User: What is the target?

Advisor: It is Pin1, a peptidyl-prolyl cis-trans isomerase that acts on phosphorylated serine-proline and threonine-proline motifs.

User: And the site? The binder is an 86-residue minibinder, and these are the sequences.

Target: MDLPENWIVRHSRTYNKDYYYNTVTNESRWDAPVLKGELERVRASHLLIKSRESRRPSSWREEHITRSKEEALKILTDFQHKIESGQETLSALATNYSDCTSAKRGGDLGYFERGQMQKPFEEATFALQVGELSKPVWTDSGVHLILRTA

Starting binder: GEEEEEEEEVVLSEIARELARETLERMEAFIREAAARGRVRNPPEAVLAAQELYRRIFGDLDVPPQERLARLRRAFRRLKRRLGVR

The predicted pose of the binder on its target:
Amino acid sequence: MDLPENWIVRHSRTYNKDYYYNTVTNESRWDAPVLKGELERVRASHLLIKSRESRRPSSWREEHITRSKEEALKILTDFQHKIESGQETLSALATNYSDCTSAKRGGDLGYFERGQMQKPFEEATFALQVGELSKPVWTDSGVHLILRTA
Amino acid sequence: GEEEEEEEEVVLSEIARELARETLERMEAFIREAAARGRVRNPPEAVLAAQELYRRIFGDLDVPPQERLARLRRAFRRLKRRLGVR
């Protein structure tokens, strides 16, 4: 793995995970430092469907979310098909159906860097090309469709 | 218009993210300073723990960005009390 000058990989026995360490500044990071010319930030929109197992099973749409994870995934997959077929846009569906407060903005989250979002969400988003829609992505919040917009 | 209001909200969200990153950097510096005084047993892992806390709080998309920032700032105040660096 190519790392910037003064960065090495170390292993945390406590977390049983590798991390990056700067031998000059003594900084530690879970994520590899960004190399010159690498993608530093992305912009994305998302649509979130919660389940009763979500960290907070409540939203602006529904005070007590009772649907199962399986039901949440089915709902999201139906939306995925509509977006992929051109019947709907993620923005329109997120406005009406997303359990996230970003629904007010069509699901738009603005720009973010690595380290700022839950890891599965981050990994999925940074793997997308601009304009690409993700497959369903699970986090502690629920299940997401993610559209990278910049 | 509504489109201009939506763009303004996105800009405010980006500002909250920038302030949250700054807060995390201050937490990390505080931990390293406390470590230099012998108050932190494993400084690299303590910094990594702060990063996990940051992701848990600020990566929580269910919560508005301003509230996420407020929660992070409260967590930093608790950290300062626990480590007691003077």

Advisor: The site spans strands and loops between target Arg10 and Asp31, plus parts of the catalytic domain, chiefly Cys100 to Glu122. Every structure and effect here comes from comparing computed models, with nothing measured.

User: Round one pairs Glu25Arg with Ala36Arg. What happens?

Advisor: Computed binding stays about level. Both substitutions add positive charge to the binder's first helix, but neither this variant nor the start docks convincingly. The start remains the incumbent, the design to beat.

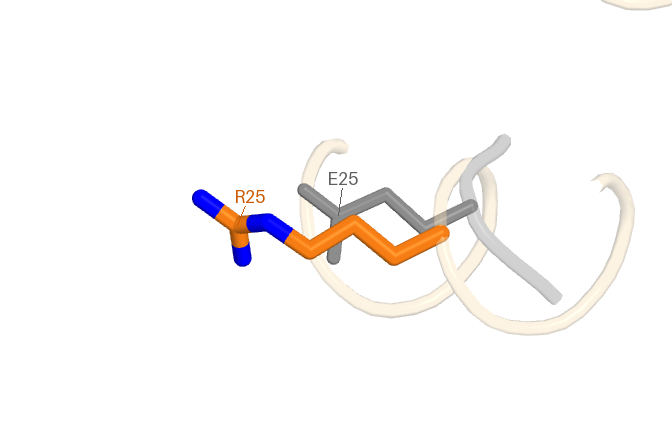
Glu25Arg, with no target residue near enough to draw; close-ups show old side chains in gray, new ones in orange and target residues in blue. In every panel, a dashed line is a polar contact in that particular model; the description keeps to bonds found in a majority of the models.

User: And Glu25Arg alone?

Advisor: Predicted binding is again essentially unchanged. Reversing this charge leaves the binder's placement uncertain, and the start stays.

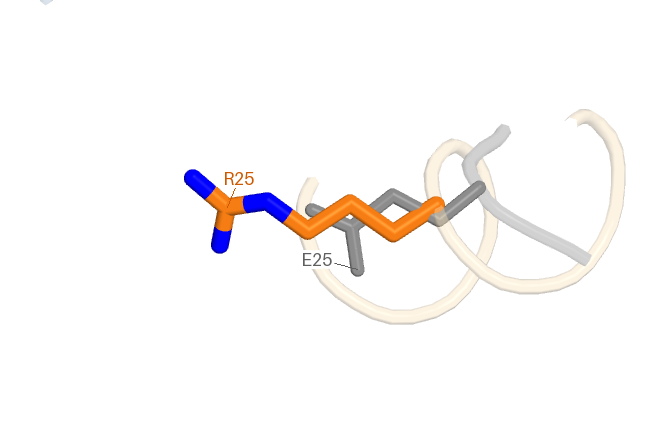
Glu25Arg, with no target residue within drawing range.

User: What about Glu2Gly?

Advisor: It makes no real difference to computed binding. Glycine tends to loosen a helix, but this change at the tip of the first one brings no reliable docking and is dropped.

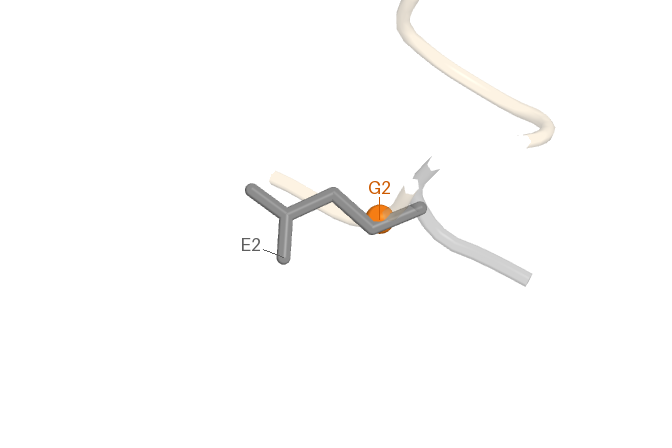
Glu2Gly, with no target residue close enough to show.

User: Tyr54Gln, in the second helix?

Advisor: It is predicted to bind about as well as the start. An amide replaces the aromatic ring, the pose stays unsettled, and tyrosine is retained.

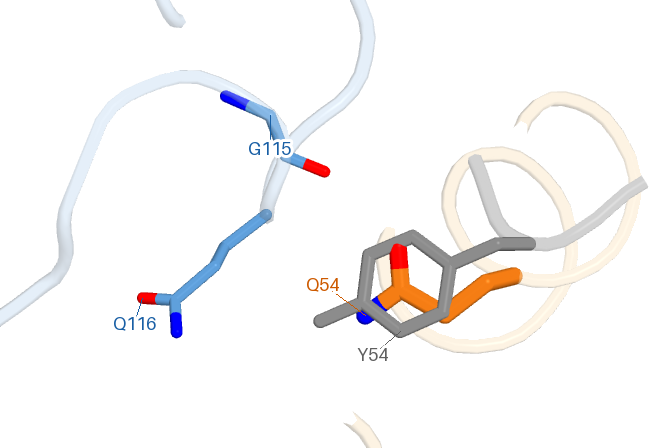
Tyr54Gln beside target Gly115 and Gln116.

User: How does Arg21Leu fare?

Advisor: Computed binding goes down. The first helix trades a positive charge for a hydrophobic group, though without a trustworthy pose I cannot name a lost contact. Arginine stays.

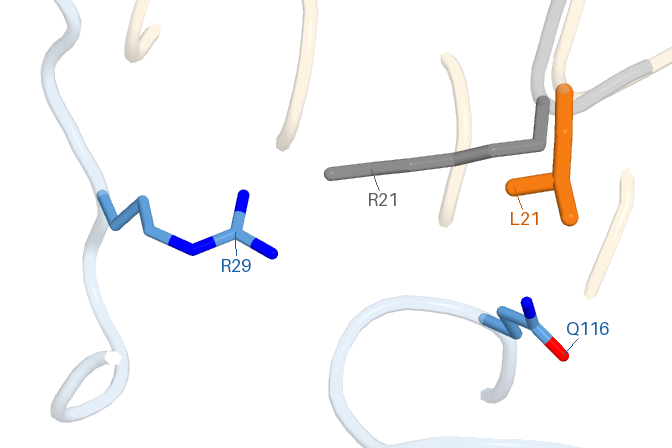
Arg21Leu with target Arg29 and Gln116.

User: And Arg56Ile on the binder?

Advisor: This too is predicted to bind worse and is discarded. A beta-branched side chain suits the second helix less than arginine, which may matter, but there are no dependable contacts to consult.

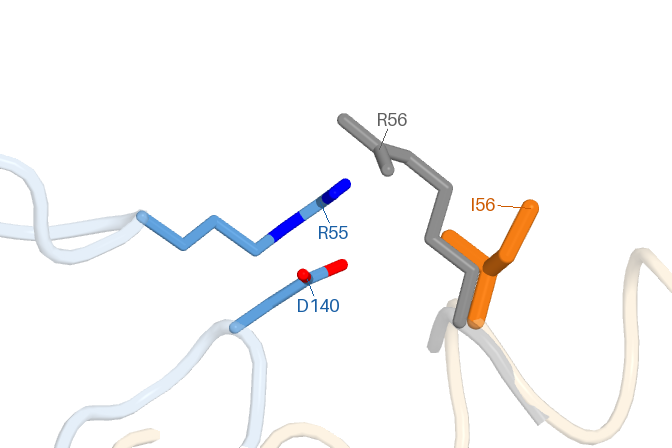
Binder Arg56Ile with target Arg55 and Asp140.

User: What does Pro44His do?

Advisor: It lowers computed binding, so proline stays. Losing its rigidity might disturb the start of the second helix, though both poses are too uncertain to tell.

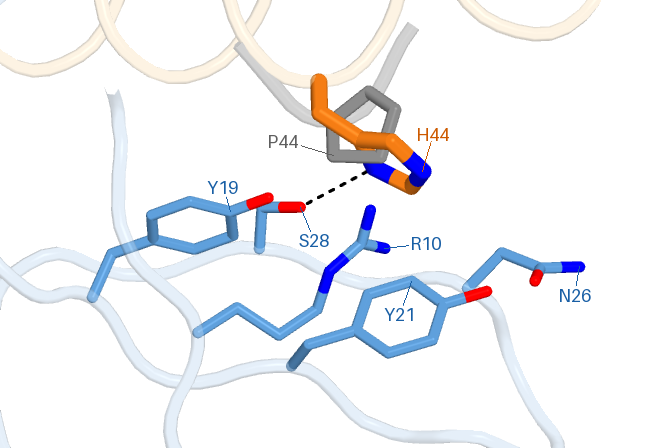
Pro44His with target Arg10, Tyr19, Tyr21, Asn26 and Ser28.

User: Arg32Asp together with Asp62Pro?

Advisor: The pair is predicted to bind worse, and neither is kept. One reverses a charge in the first helix, and the other stiffens a loop and removes an acid. With docking still unresolved, I cannot separate their effects.

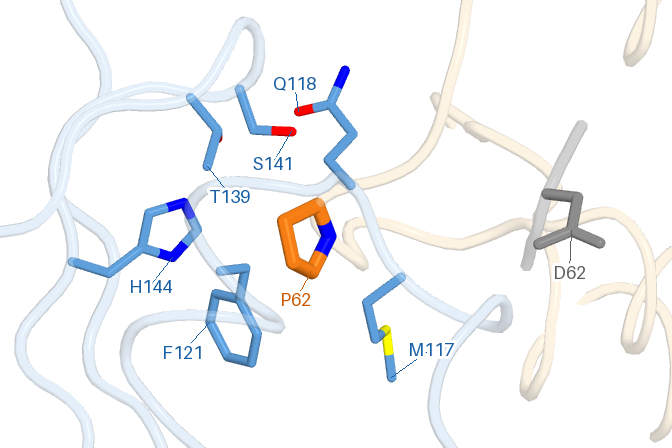
Asp62Pro, with the old binder laid onto the new pose, near target Met117, Gln118, Phe121, Thr139, Ser141 and His144.

User: What about Ser13Glu?

Advisor: Computed binding goes up, and this becomes the incumbent. The binder now has a credible pose, in which Glu13 on the first helix forms a salt bridge with target Arg105. Serine is short and neutral, so glutamate's reach and charge plausibly help anchor the helix.

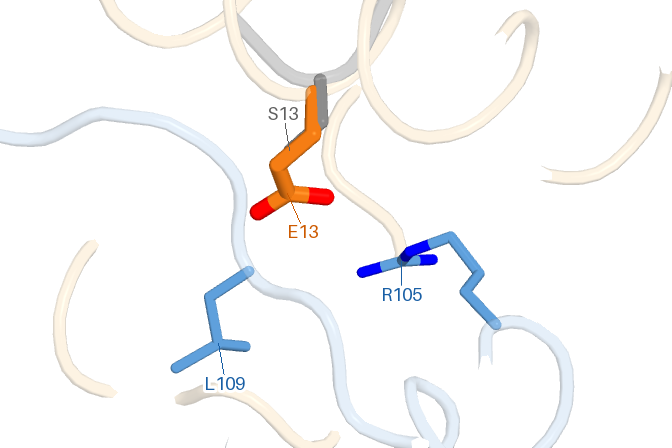
Ser13Glu with target Arg105 and Leu109.

User: Building on that, Arg32Asn?

Advisor: It is predicted to bind worse. Binder Arg32 rests against target Asn26, and with asparagine the whole pose becomes uncertain. The shorter side chain may fail to reach, so arginine stays.

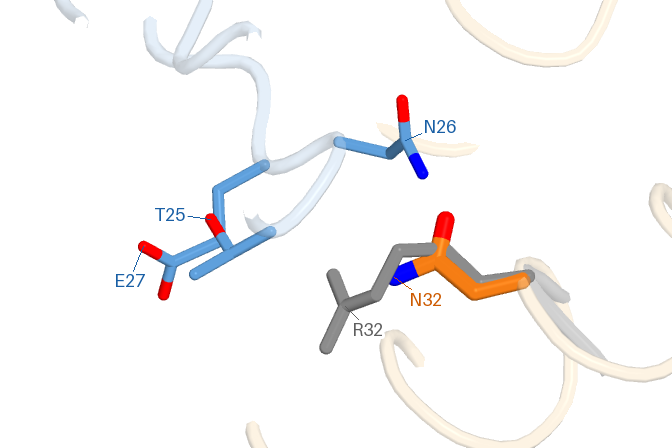
Arg32Asn, with the variant laid onto the earlier pose, near target Thr25, Asn26 and Glu27.

User: And Glu7Asp?

Advisor: Computed binding hardly moves. Glu7 in the first helix forms a salt bridge with target Arg43, while the shorter aspartate has no lasting partner. Elsewhere, binder Arg32 gains packing against target Glu27, and binder Arg71 nears the like-charged target Arg56. The bridge appears dispensable, but the incumbent stands.

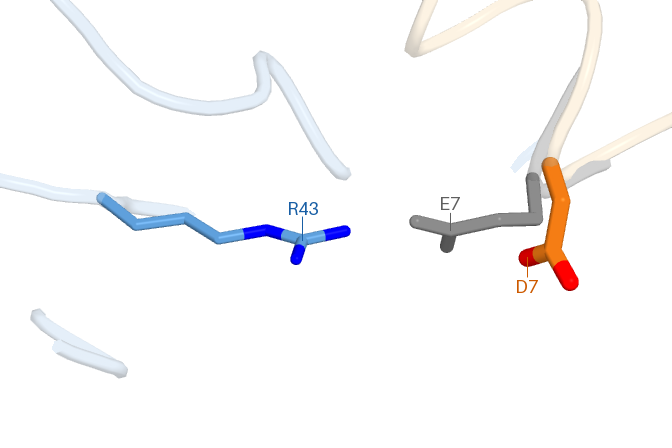
Glu7Asp beside target Arg43.

User: How about Pro44Asp with Gln51Glu?

Advisor: Predicted binding is about the same, so neither is adopted. In the second helix, Pro44 lies against target Tyr19 and Tyr21. Aspartate keeps the Tyr21 contact, forms a salt bridge with target Arg10, hydrogen-bonds to Tyr19 and Ser28, and packs against Ser28.

Binder Gln51 hydrogen-bonds to the backbone of target Ser28 and Trp30. Glutamate keeps only the Trp30 bond, while packing against Arg29 and Trp30. Binder Val47 loses its contact with Ser28, and binder Arg32 switches from packing against target Asn26 to bonding with its backbone. These losses, and the cost of shedding water from new charges, may offset the gains.

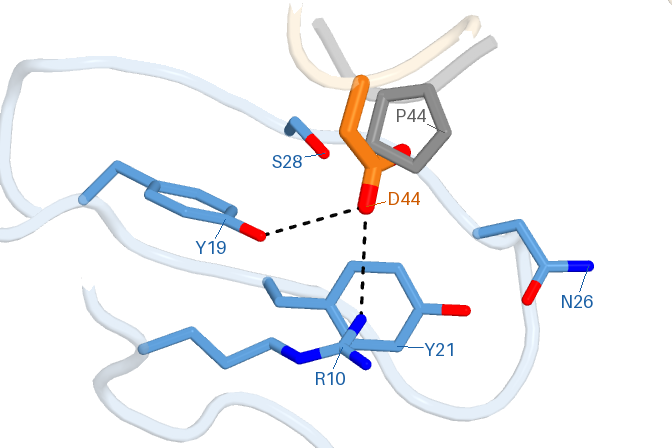
Pro44Asp with target Arg10, Tyr19, Tyr21, Asn26 and Ser28.

User: What do Val11Leu and Tyr54His do together?

Advisor: They are predicted to bind far better, and both enter the incumbent. Position 11 in the first helix has no consistent target contact either way. Tyr54 packs against target Gly115 and Gln116 and hydrogen-bonds to Gln116, whereas histidine bonds to the Gly115 backbone and still leans on Gln116. Binder Glu18 also approaches target Glu113, a like charge.

The smaller ring may fit this loop better, and leucine may steady the helix, but neither is tried alone, so the credit belongs to the pair.

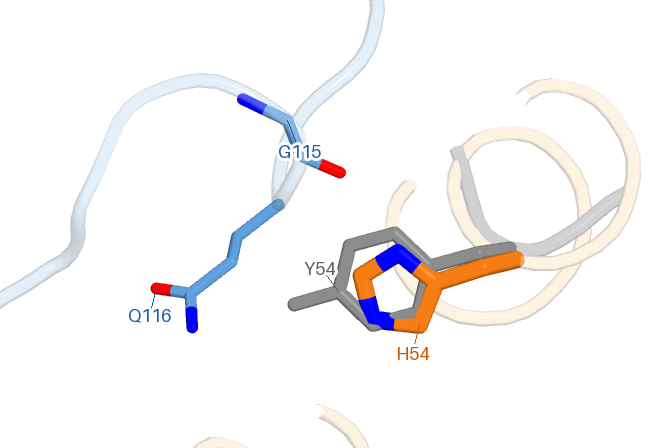
Tyr54His with target Gly115 and Gln116.

User: And Phe58Met?

Advisor: Computed binding rises, making this the incumbent. Both side chains only graze target Gln116 from the second helix, so the direct contact explains little. Elsewhere, binder Glu45 gains packing against target Ser12, the backbone of binder Leu61 hydrogen-bonds to target Thr101, and the Glu18 approach to Glu113 disappears. Flexible methionine may let the binder settle more comfortably.

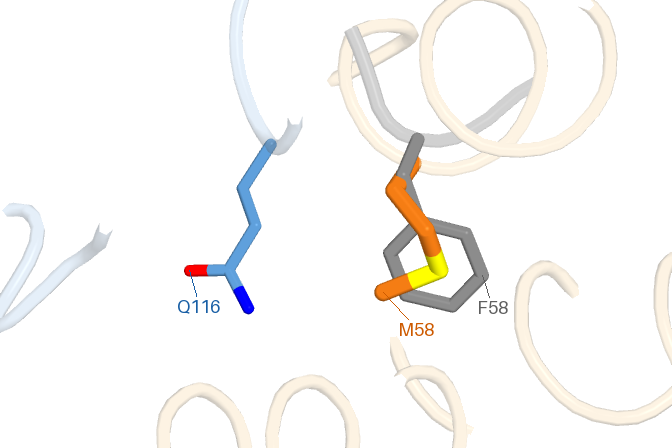
Phe58Met beside target Gln116.

User: Val10Glu with Glu45Phe?

Advisor: Computed binding falls steeply, and both are rejected. In the incumbent, Val10 on the first helix sits against target Asp108, while Glu45 on the second hydrogen-bonds to target Ser12 and Thr14. The variant has no reliable pose. Glutamate could repel Asp108, and phenylalanine's ring cannot make those hydrogen bonds, so either or both may be responsible.

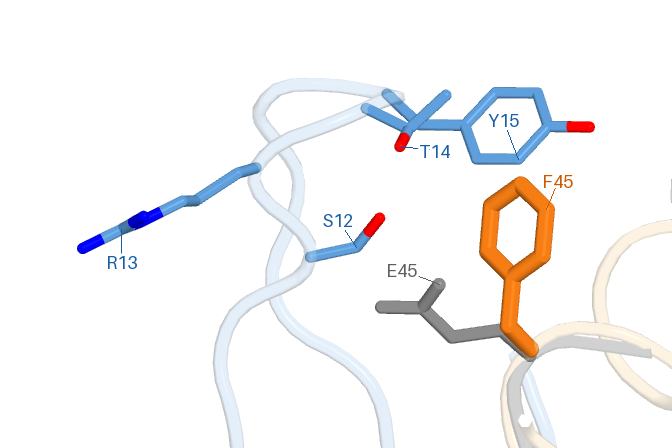
Glu45Phe with target Ser12, Arg13, Thr14 and Tyr15.

User: What about Ala49Trp?

Advisor: It is predicted to bind much like the incumbent, which stays. Despite its bulk, tryptophan on the second helix only brushes target Tyr15, as alanine does. Binder Arg55 gains packing against target Met117, but binder Glu52 loses its hydrogen bond and packing with target Trp30, perhaps an even trade.

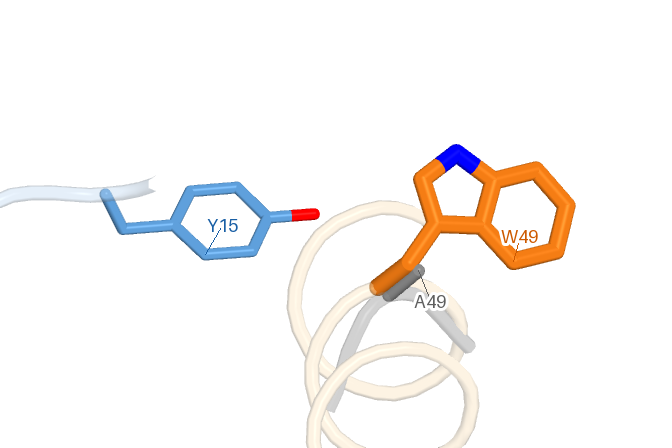
Ala49Trp beside target Tyr15.

User: And Glu6Gln?

Advisor: Computed binding holds steady. Both residues pack against target Arg105 from the first helix, and glutamine adds a hydrogen bond to the backbone of target Lys104, while binder Glu18 again nears target Glu113. The charge at position 6 seems optional, and the substitution is not kept.

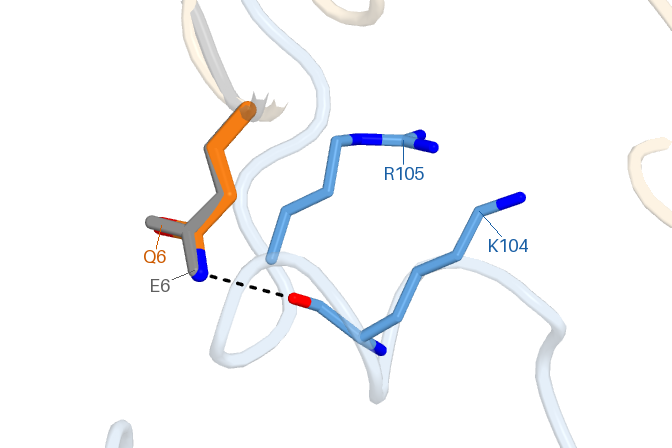
Glu6Gln with target Lys104 and Arg105.

User: Which design comes out best overall?

Advisor: The one carrying Val11Leu, Ser13Glu, Tyr54His and Phe58Met. It has a confident modelled interface and is predicted to bind far better than the start.

Its sequence: GEEEEEEEEVLLEEIARELARETLERMEAFIREAAARGRVRNPPEAVLAAQELHRRIMGDLDVPPQERLARLRRAFRRLKRRLGVR

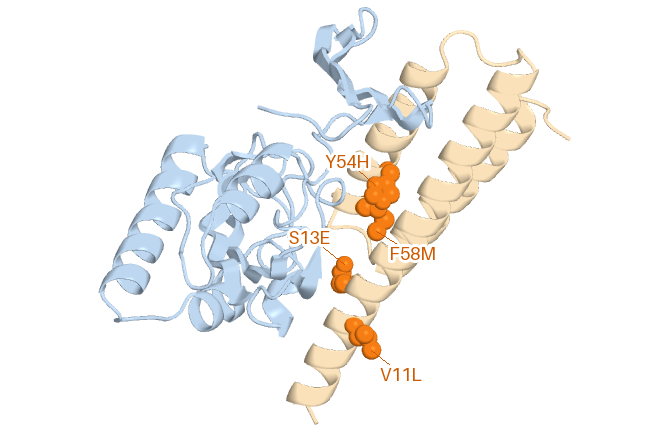
The final complex, with the target pale blue, the binder pale orange and side chains that differ from the start as orange spheres.

User: So what does this target want from a binder?

Advisor: On the first helix, the predictions favor acids facing the target's basic patch, with Glu13 pairing with Arg105 and Glu9 with Lys104 and Arg105. Binder Val10 lies against target Asp108, Glu14 and Arg17 bond to the backbone at target Tyr111, Arg21 pairs with target Glu113, and the long Arg32 reaches target Asn26.

On the second helix, they favor His54 at the target's Gly115 loop, together with Leu11 on the first, and flexible Met58 nearby. Nonpolar Pro44, Val47 and Leu48 cover target Tyr19, Tyr21, Ser28 and Trp30, flanked by hydrogen bonds from binder Glu45, Gln51 and Glu52. Binder Arg55 pairs with target Asp31 and Glu122. In the following loop, Leu61 nestles against target Cys100, Leu109 and Met117, while Asp60 and Asp62 meet target Arg56. Many of these positions are never varied, so their preferences are inferred from the model.

The predictions discourage shortening binder Arg32 or combining an acid at 10 with an aromatic at 45. Less certainly, since the start lacks a clear pose, they also discourage hydrophobic replacements for binder Arg21 and Arg56, and histidine at 44. Extra polar contacts or bulk do not by themselves raise computed binding.